# Shaping an antibody interface against acetolactate synthase

The target is acetolactate synthase from Xanthocytophaga, possibly a single domain of it.

Target sequence: METQHTFSLIYARKPGILIRVALVLERRGYTIESMNTSPYDSNPDFWEMMLTTEGDPAKLEQVTRQLAKLIDVFAVQVLREVYC

Starting antibody Fv, numbered sequentially along each chain: VH: EVQLVQSGAEVKKPGESLKISCKGSGYNFAFYYIGWVRQMPGKGLEWMGIIYPLVSETRYSPSFQGQVTISADKSISTAYLQWSSLKASDTAMYYCARGTDPAWSFPFEIWGQGTMVTVSS VL: DIQMTQSPSTLSASVGDRVTITCRASQSYSNWFAWYQQRPGKAPKLLIYKISNLQSGVPSRFSGSGSGTEFTLTISSLQPDDFATYYCQHFYIRDPHITFGQGTKVEIK

Co-folded model of the target and the binder:
Amino acid sequence: METQHTFSLIYARKPGILIRVALVLERRGYTIESMNTSPYDSNPDFWEMMLTTEGDPAKLEQVTRQLAKLIDVFAVQVLREVYC
Amino acid sequence: EVQLVQSGAEVKKPGESLKISCKGSGYNFAFYYIGWVRQMPGKGLEWMGIIYPLVSETRYSPSFQGQVTISADKSISTAYLQWSSLKASDTAMYYCARGTDPAWSFPFEIWGQGTMVTVSS
Amino acid sequence: DIQMTQSPSTLSASVGDRVTITCRASQSYSNWFAWYQQRPGKAPKLLIYKISNLQSGVPSRFSGSGSGTEFTLTISSLQPDDFATYYCQHFYIRDPHITFGQGTKVEIK
Repeated sequence: METQHTFSLIYARKPGILIRVALVLERRGYTIESMNTSPYDSNPDFWEMMLTTEGDPAKLEQVTRQLAKLIDVFAVQVLREVYC
Repeated sequence: EVQLVQSGAEVKKPGESLKISCKGSGYNFAFYYIGWVRQMPGKGLEWMGIIYPLVSETRYSPSFQGQVTISADKSISTAYLQWSSLKASDTAMYYCARGTDPAWSFPFEIWGQGTMVTVSS
Repeated sequence: DIQMTQSPSTLSASVGDRVTITCRASQSYSNWFAWYQQRPGKAPKLLIYKISNLQSGVPSRFSGSGSGTEFTLTISSLQPDDFATYYCQHFYIRDPHITFGQGTKVEIK
């Protein structure tokens, strides 16, 4: 059973980072539905990626942990709606 | 209603261990960062560390690295702050606070009521 | 690593006064600054995030501005509920690090 999962990653814009992110997902059967990336702040070396995927929720913790281990990824969060 | 409810006040002696708790409700607990903030009597706010409960990824302030343990049990929507051996200087109010989604854009928007810890010799 | 210095440490003011609190960072960072209000005996409350964005439910008399290493919180017309301590906060994603300023107490004159 597959469900939608949205990740927010903060990463350094280095060669190969997009491929390495995709490989983590593909190895766990996660399909990328959309990928949006933009500057994280005024420092051009830091970028934010919003990554919407479809995959088995039983693997969510493993995928999240593996994304966080990528050498050029500084942080990963699985998004839920933000309400105040 | 989104809220964080902390365990009650503690009175301890130096050398004793302690584990205080922060229970989240009204939202999907595992997916939001929880931070711990110390406030010594009459003093300002000090960040101690953060945890991402989904995977138990924890980051500590250099001032608190090795001094406390931050943990979480996402099955009961609870984060913890723990000392193996309390000192009198640990007397303070301790707050837990929830980050935003995503946390890197927004700082702590939901705060617990605080847990007063008194360590007297 | 980064040090945050607020000024003034204590400020005496009357209802209706314009109040400005300054926070200075030891290093130049981007827009990851926030402001908190803490009333006596209460937990802190987020007022401003990302330098100038007002948190939901915060009155419009609060505003934030700044760039580089200097950031300000302004209360355009002080109200009775605004007598509290205010803290700035910085977040830096590299080596993730959160730093609070030392606080500014706003007291009744």

All structures and binding effects here are predictions rather than measurements, and they may be mistaken.

## The target's loop and strands

Round 1 applies light S30D+W32H to the starting design, our initial reference. Both original residues touch and hydrogen-bond to target D41, and W32 also rests against target Y40. The pair is computed to be favorable and becomes the reference. H32 preserves the tryptophan's contacts with a smaller, more polar ring, while D30 puts a negative charge near the acidic D41. These contacts do not explain the gain, and neither mutation can be credited alone.

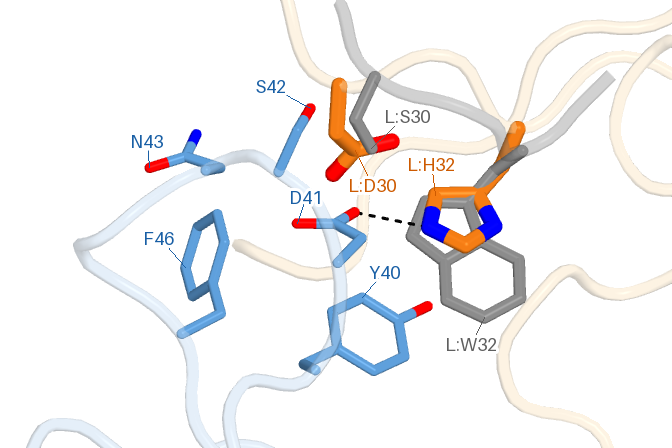
Light S30D+W32H near target Y40 and D41, with old side chains in gray, new ones in orange and target residues in blue. These views use one predicted model apiece and draw its polar contacts as dashes; a bond that most other predictions lack is treated as absent in the text.

Round 2 tests heavy Y52I. The tyrosine lies against target Q77 and hydrogen-bonds to the backbone of target V78. The variant is far less likely to bind, by the model, and is dropped. No reliable pose emerges, plausibly because isoleucine has neither the flat ring nor the hydroxyl that reaches this strand.

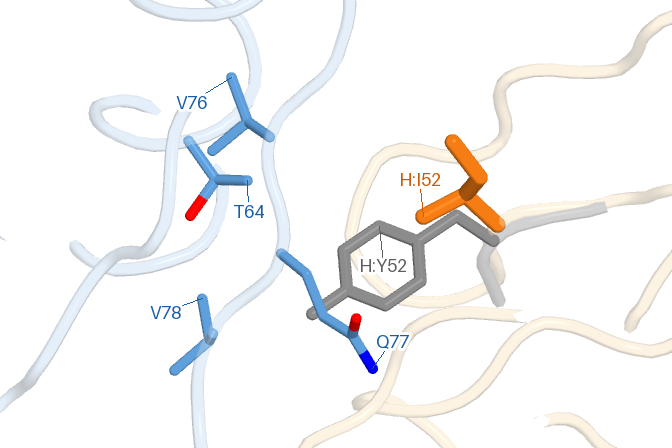
Heavy Y52I laid onto the reference pose, near target Q77 and V78.

Round 3 combines heavy S105F+light Y92F. The serine only grazes target Y40, and the tyrosine contacts target F46. The modelled interaction gets weaker, so the reference stands. Heavy F105 reaches target A75, but light F92 has no lasting contact. The loss at F46 may outweigh the new packing, although the two mutations are not separated.

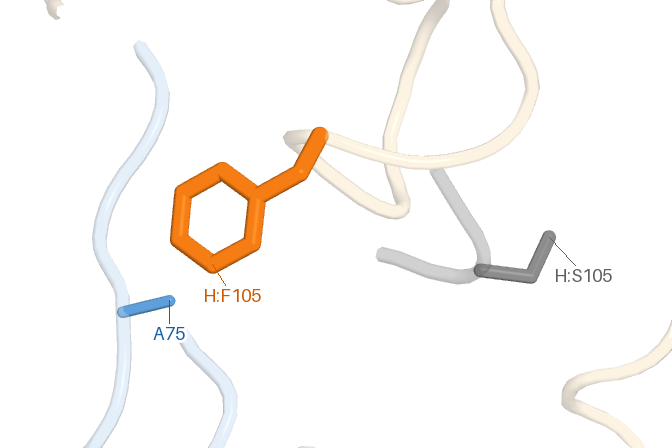
Heavy S105F beside target A75, with the old binder laid onto the new pose.

## Heavy CDR3

Round 4 introduces heavy W104R. The tryptophan packs against target S8, I10, Y40 and A75 through Q77, with hydrogen bonds to S8 and, through its backbone, Y40. The mutation is superior by the score and is carried forward.

R104 itself makes no persistent target contact. Instead, heavy P102 takes up packing on target I10 and A75 and a backbone hydrogen bond to Y40, while heavy R59 and A103 lose their bonds to target F74 and Q77. The loop appears to settle differently, which may explain the gain. A residue with many contacts can still be replaceable.

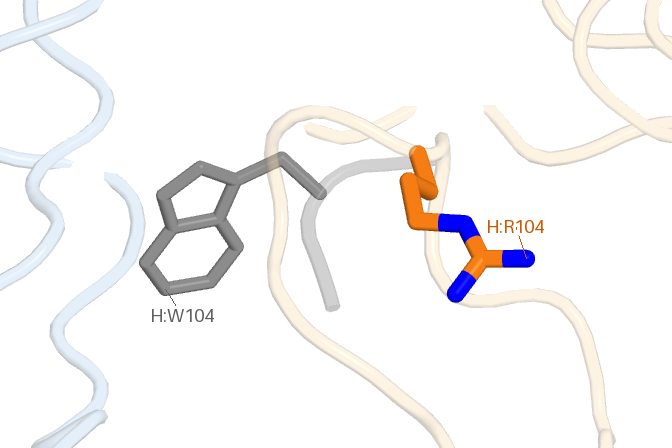
Heavy W104R, with the old binder laid onto the new pose and no target residue close enough to draw.

In round 5, heavy F106Y adds a hydroxyl to a ring that touches target A75. The modelled interaction is essentially unchanged, and F106 stays. The tyrosine only brushes target I10, Y40, A75 and Q77, and heavy P102 loses contact with A75. The hydroxyl apparently finds no useful partner.

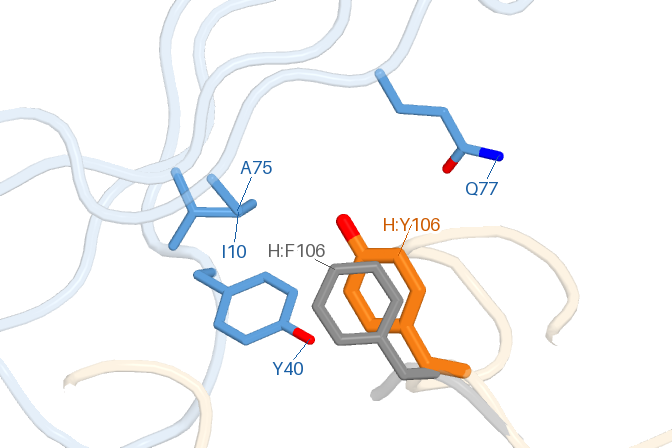
Heavy F106Y among target I10, Y40, A75 and Q77.

## Heavy CDR2 and its neighbors

Round 6 makes heavy V55I, where valine sits against E61, T64 and R65 of the target's helix. The modelled interaction gets stronger, and this design becomes the reference. Isoleucine touches the same residues, although light R94 loses contact with target F74. The extra carbon probably fits more snugly against the nonpolar portions of these polar side chains.

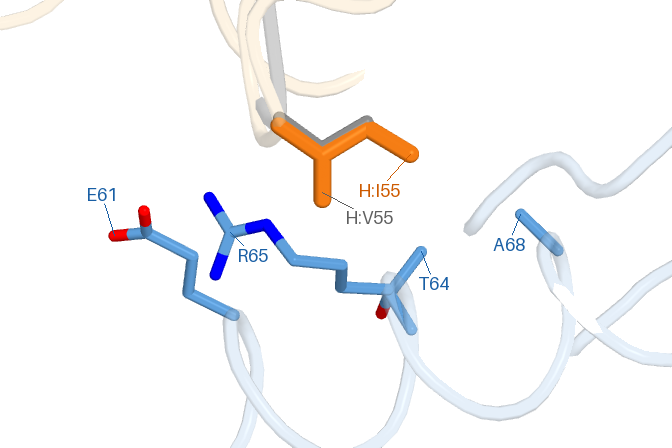
Heavy V55I against target E61, T64 and R65.

Round 7 pairs heavy Y52F+light N31E. Y52 contacts target Q77 and bonds to the V78 backbone, whereas N31 scarcely reaches target D41. The pair is computed to be strongly unfavorable and is discarded. It yields no dependable pose. Losing the hydroxyl is a likely cause, consistent with round 2, but another acid near D41 could contribute.

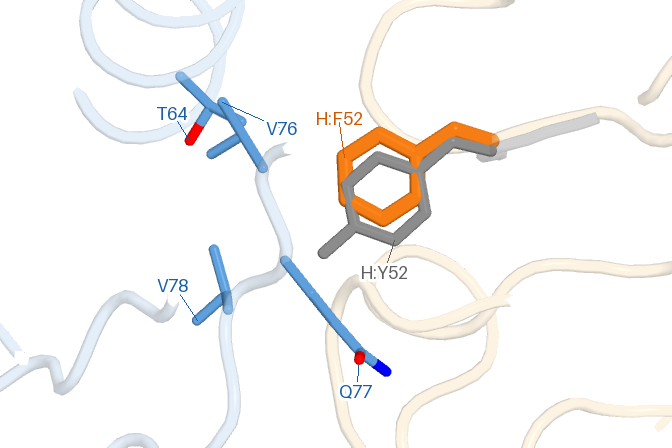
Heavy Y52F laid onto the reference pose, near target Q77 and V78.

Round 8 removes another hydroxyl with heavy Y33F. This tyrosine hydrogen-bonds to the backbone of target V76 and touches Q77. The variant is about level by the score, leaving the reference in place. F33 keeps the Q77 contact but loses the bond; heavy L54 gains contact with target V78, and heavy F106 leaves A75. This hydrogen bond seems to contribute little net benefit.

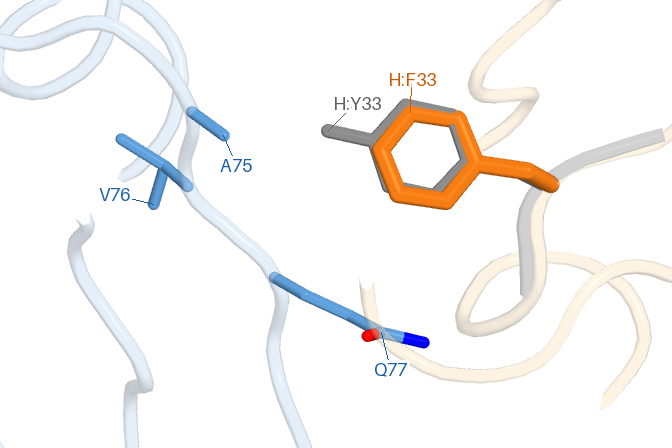
Heavy Y33F beside target V76 and Q77.

Round 9 tries heavy Y52L+L54G. Y52 engages target Q77 and V78, while L54 packs against target L60 and T64. The design is far inferior by the score and is set aside. The model cannot place it with confidence. Leucine cannot supply the tyrosine's hydrogen bond, and glycine removes the packing side chain while loosening the backbone, so either mutation could be responsible.

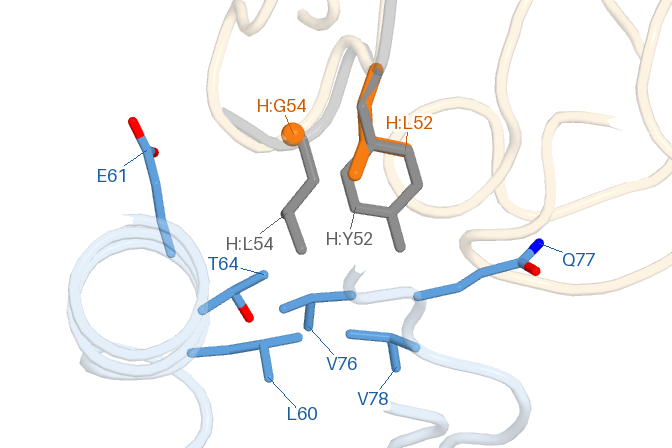
Heavy Y52L+L54G laid onto the reference pose, near target L60, T64, Q77 and V78.

## The target strand from F74 to Q77

Round 10 combines heavy P102L+light P96K. Heavy P102 touches target S8, I10 and Q77 and makes a backbone hydrogen bond to Y40; light P96 has no regular contact. The variant is more likely to bind, by the model, and becomes the reference.

Heavy L102 retains the proline's contacts and adds packing on target A75 and V76, plus a backbone bond to Q77. Unlike proline, leucine has a backbone NH to donate. Light K96 bonds to the target F74 backbone, and light Y92 and R94 pick up target F46 and F74, respectively. Heavy L54 gains target V78, while heavy Y33 and F106 lose some packing. Fuller coverage of the strand probably helps, but the credit belongs to the pair.

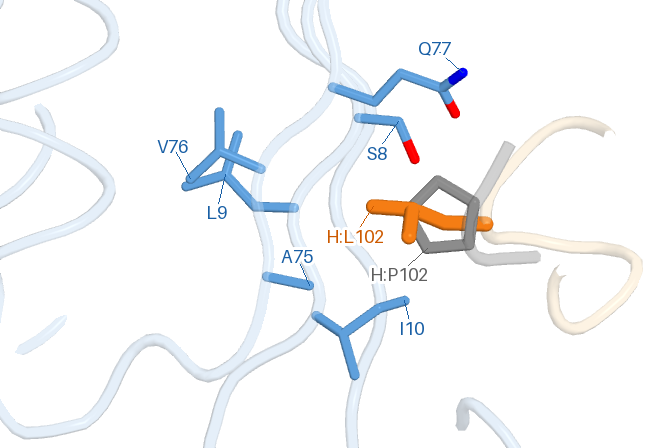
Heavy P102L against target S8, I10, A75, V76 and Q77.

Round 11 tests heavy Y33H, replacing the tyrosine bonded to the target V76 backbone. The effect is computed to be roughly neutral, and Y33 remains. Histidine only skims V76, and light K96 trades its bond to target F74 for contact with A75. As in round 8, the V76 bond appears dispensable.

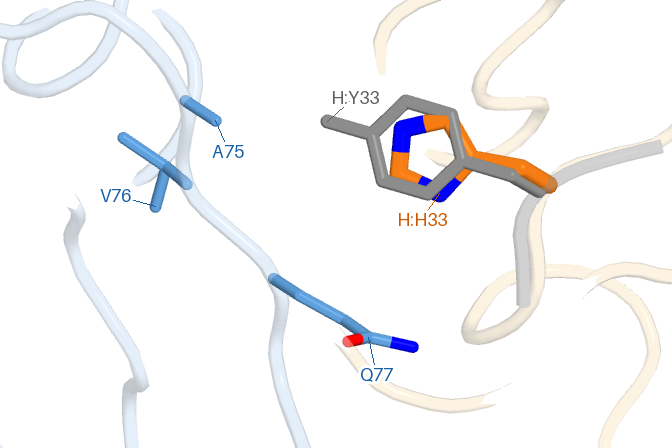
Heavy Y33H near target A75, V76 and Q77.

## The patch around target L60 and V78

Round 12 introduces heavy F31R. The phenylalanine packs against target L60, V78 and E81, and its backbone hydrogen-bonds to Q77. The modelled interaction gets much weaker, so F31 is retained. No convincing pose is found. Despite the nearby E81, a flexible, charged side chain probably suits this largely nonpolar patch poorly.

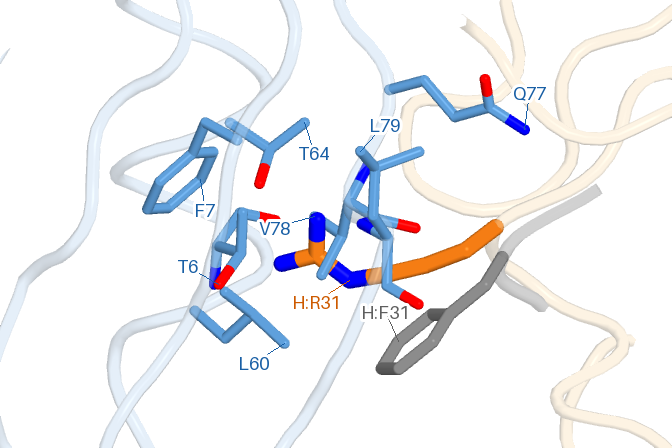
Heavy F31R laid onto the reference pose, near target L60, Q77 and V78.

Round 13 applies heavy F31I+Y52F, changing both the ring over target L60, V78 and E81 and the tyrosine that engages Q77 and V78. The variant is much less likely to bind, by the model, and is rejected. I31 touches only V78, F52 touches only target T64, and the hydrogen bonds from both positions disappear. Heavy L54 and L102 also lose packing. The two substitutions together seem to loosen the hold on the strand.

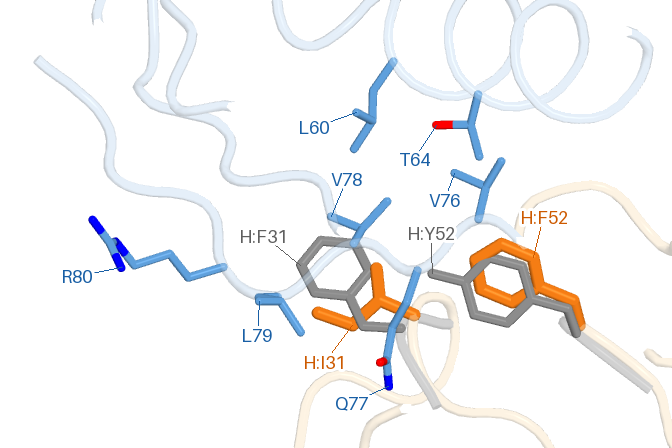
Heavy F31I+Y52F among target L60, T64, Q77 and V78.

In round 14, heavy Y32S shrinks a residue that hardly contacts target Q77. The variant is about as likely to bind, by the model, and is not adopted. Serine is equally peripheral, although heavy Y33 gains packing on Q77 and heavy T100 a backbone bond to it. The ring at position 32 evidently adds little.

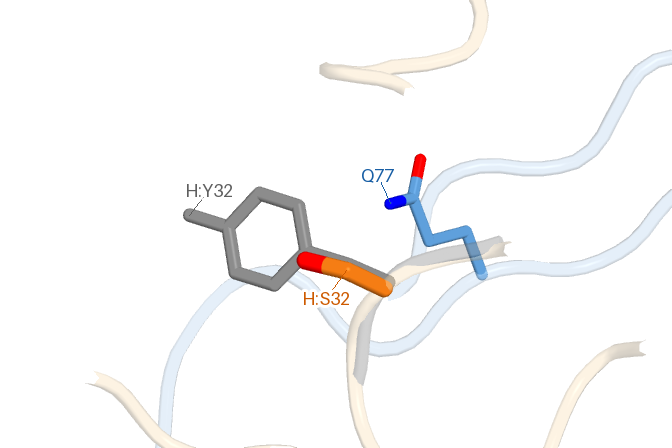
Heavy Y32S near target Q77.

Round 15 makes heavy L54K, where leucine nestles among target L60, E61, T64 and V78. The mutation is computed to be highly unfavorable, and the reference holds. The pose becomes uncertain. Lysine might seem a partner for E61, but the cost of confining its charge beside L60 and V78 probably dominates.

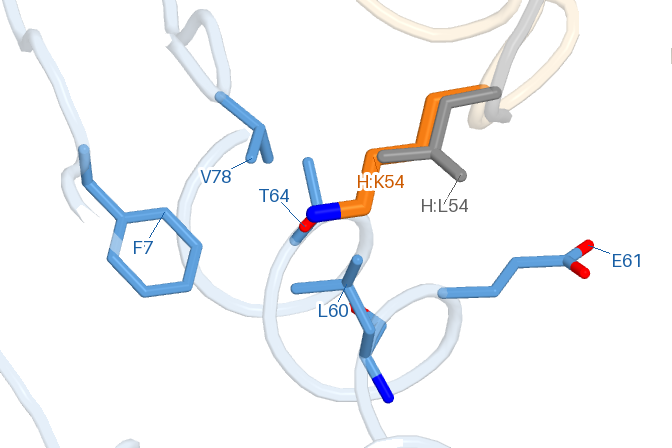
Heavy L54K laid onto the reference pose, near target L60, E61, T64 and V78.

Round 16 tests heavy F31L+L54V. Both original residues touch target L60 and V78, with F31 also reaching E81 and Q77, and L54 reaching E61 and T64. The pair is inferior by the score and is not kept. L31 preserves the backbone bond to Q77 and touches target V78 and R80, while V54 touches only T64. Neither covers L60, and new light-chain contacts with target S42 and A75 apparently cannot compensate. Size seems to matter here as well as hydrophobicity.

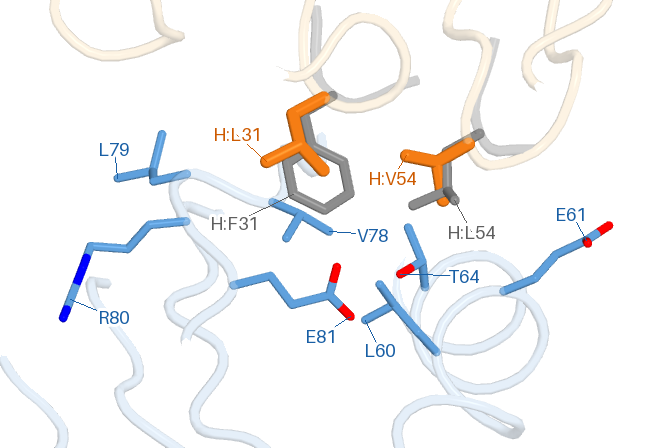
Heavy F31L+L54V among target L60, T64, V78 and R80.

## Light CDR1

Round 17 tries light H32I. Histidine packs against target Y40 and D41 and hydrogen-bonds to D41. The modelled interaction barely changes, so H32 stays. Isoleucine keeps only the Y40 contact, while light D30 gains contact with target N43. The bond to D41 therefore looks optional.

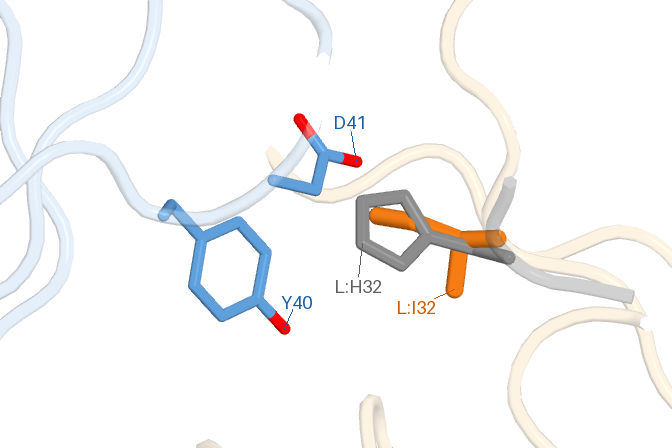
Light H32I beside target Y40 and D41.

## The interface as a whole

The best design is the reference from round 10, carrying heavy V55I+P102L+W104R and light S30D+W32H+P96K. It is far superior to the starting design by the score, and its interface is predicted with confidence.

Final sequence: VH: EVQLVQSGAEVKKPGESLKISCKGSGYNFAFYYIGWVRQMPGKGLEWMGIIYPLISETRYSPSFQGQVTISADKSISTAYLQWSSLKASDTAMYYCARGTDLARSFPFEIWGQGTMVTVSS VL: DIQMTQSPSTLSASVGDRVTITCRASQSYDNHFAWYQQRPGKAPKLLIYKISNLQSGVPSRFSGSGSGTEFTLTISSLQPDDFATYYCQHFYIRDKHITFGQGTKVEIK

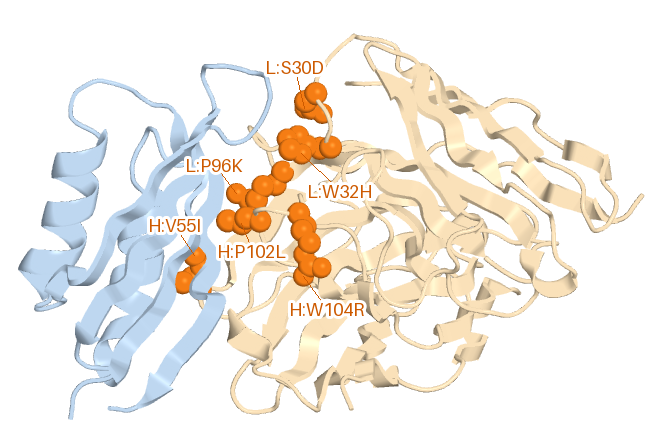
The final complex, with the target in pale blue, the binder in pale orange and side chains that differ from the start as orange spheres.

The predictions favor a binder that grips the target strand from F74 to V78 and covers the nonpolar patch around L60 and V78. Heavy F31 supplies a broad ring there, heavy L54 a full-sized aliphatic side chain, and heavy Y52 a hydroxyl for the V78 backbone. Heavy I55 suits the adjoining helix, where heavy K74 forms a salt bridge with target E61.

Further along the strand, the predictions prefer arginine to tryptophan at heavy 104, and favor heavy L102 together with light K96, which offer nonpolar packing and backbone-directed hydrogen bonds. Light Y92, I93 and R94 cover target F46. Heavy 32, 33 and 106 and light 32 tolerate the substitutions tried against their references.

The model argues against placing a positive charge at heavy 31 or 54, shrinking both of those side chains, or replacing heavy Y52: every variant lacking that tyrosine is predicted to bind far more weakly.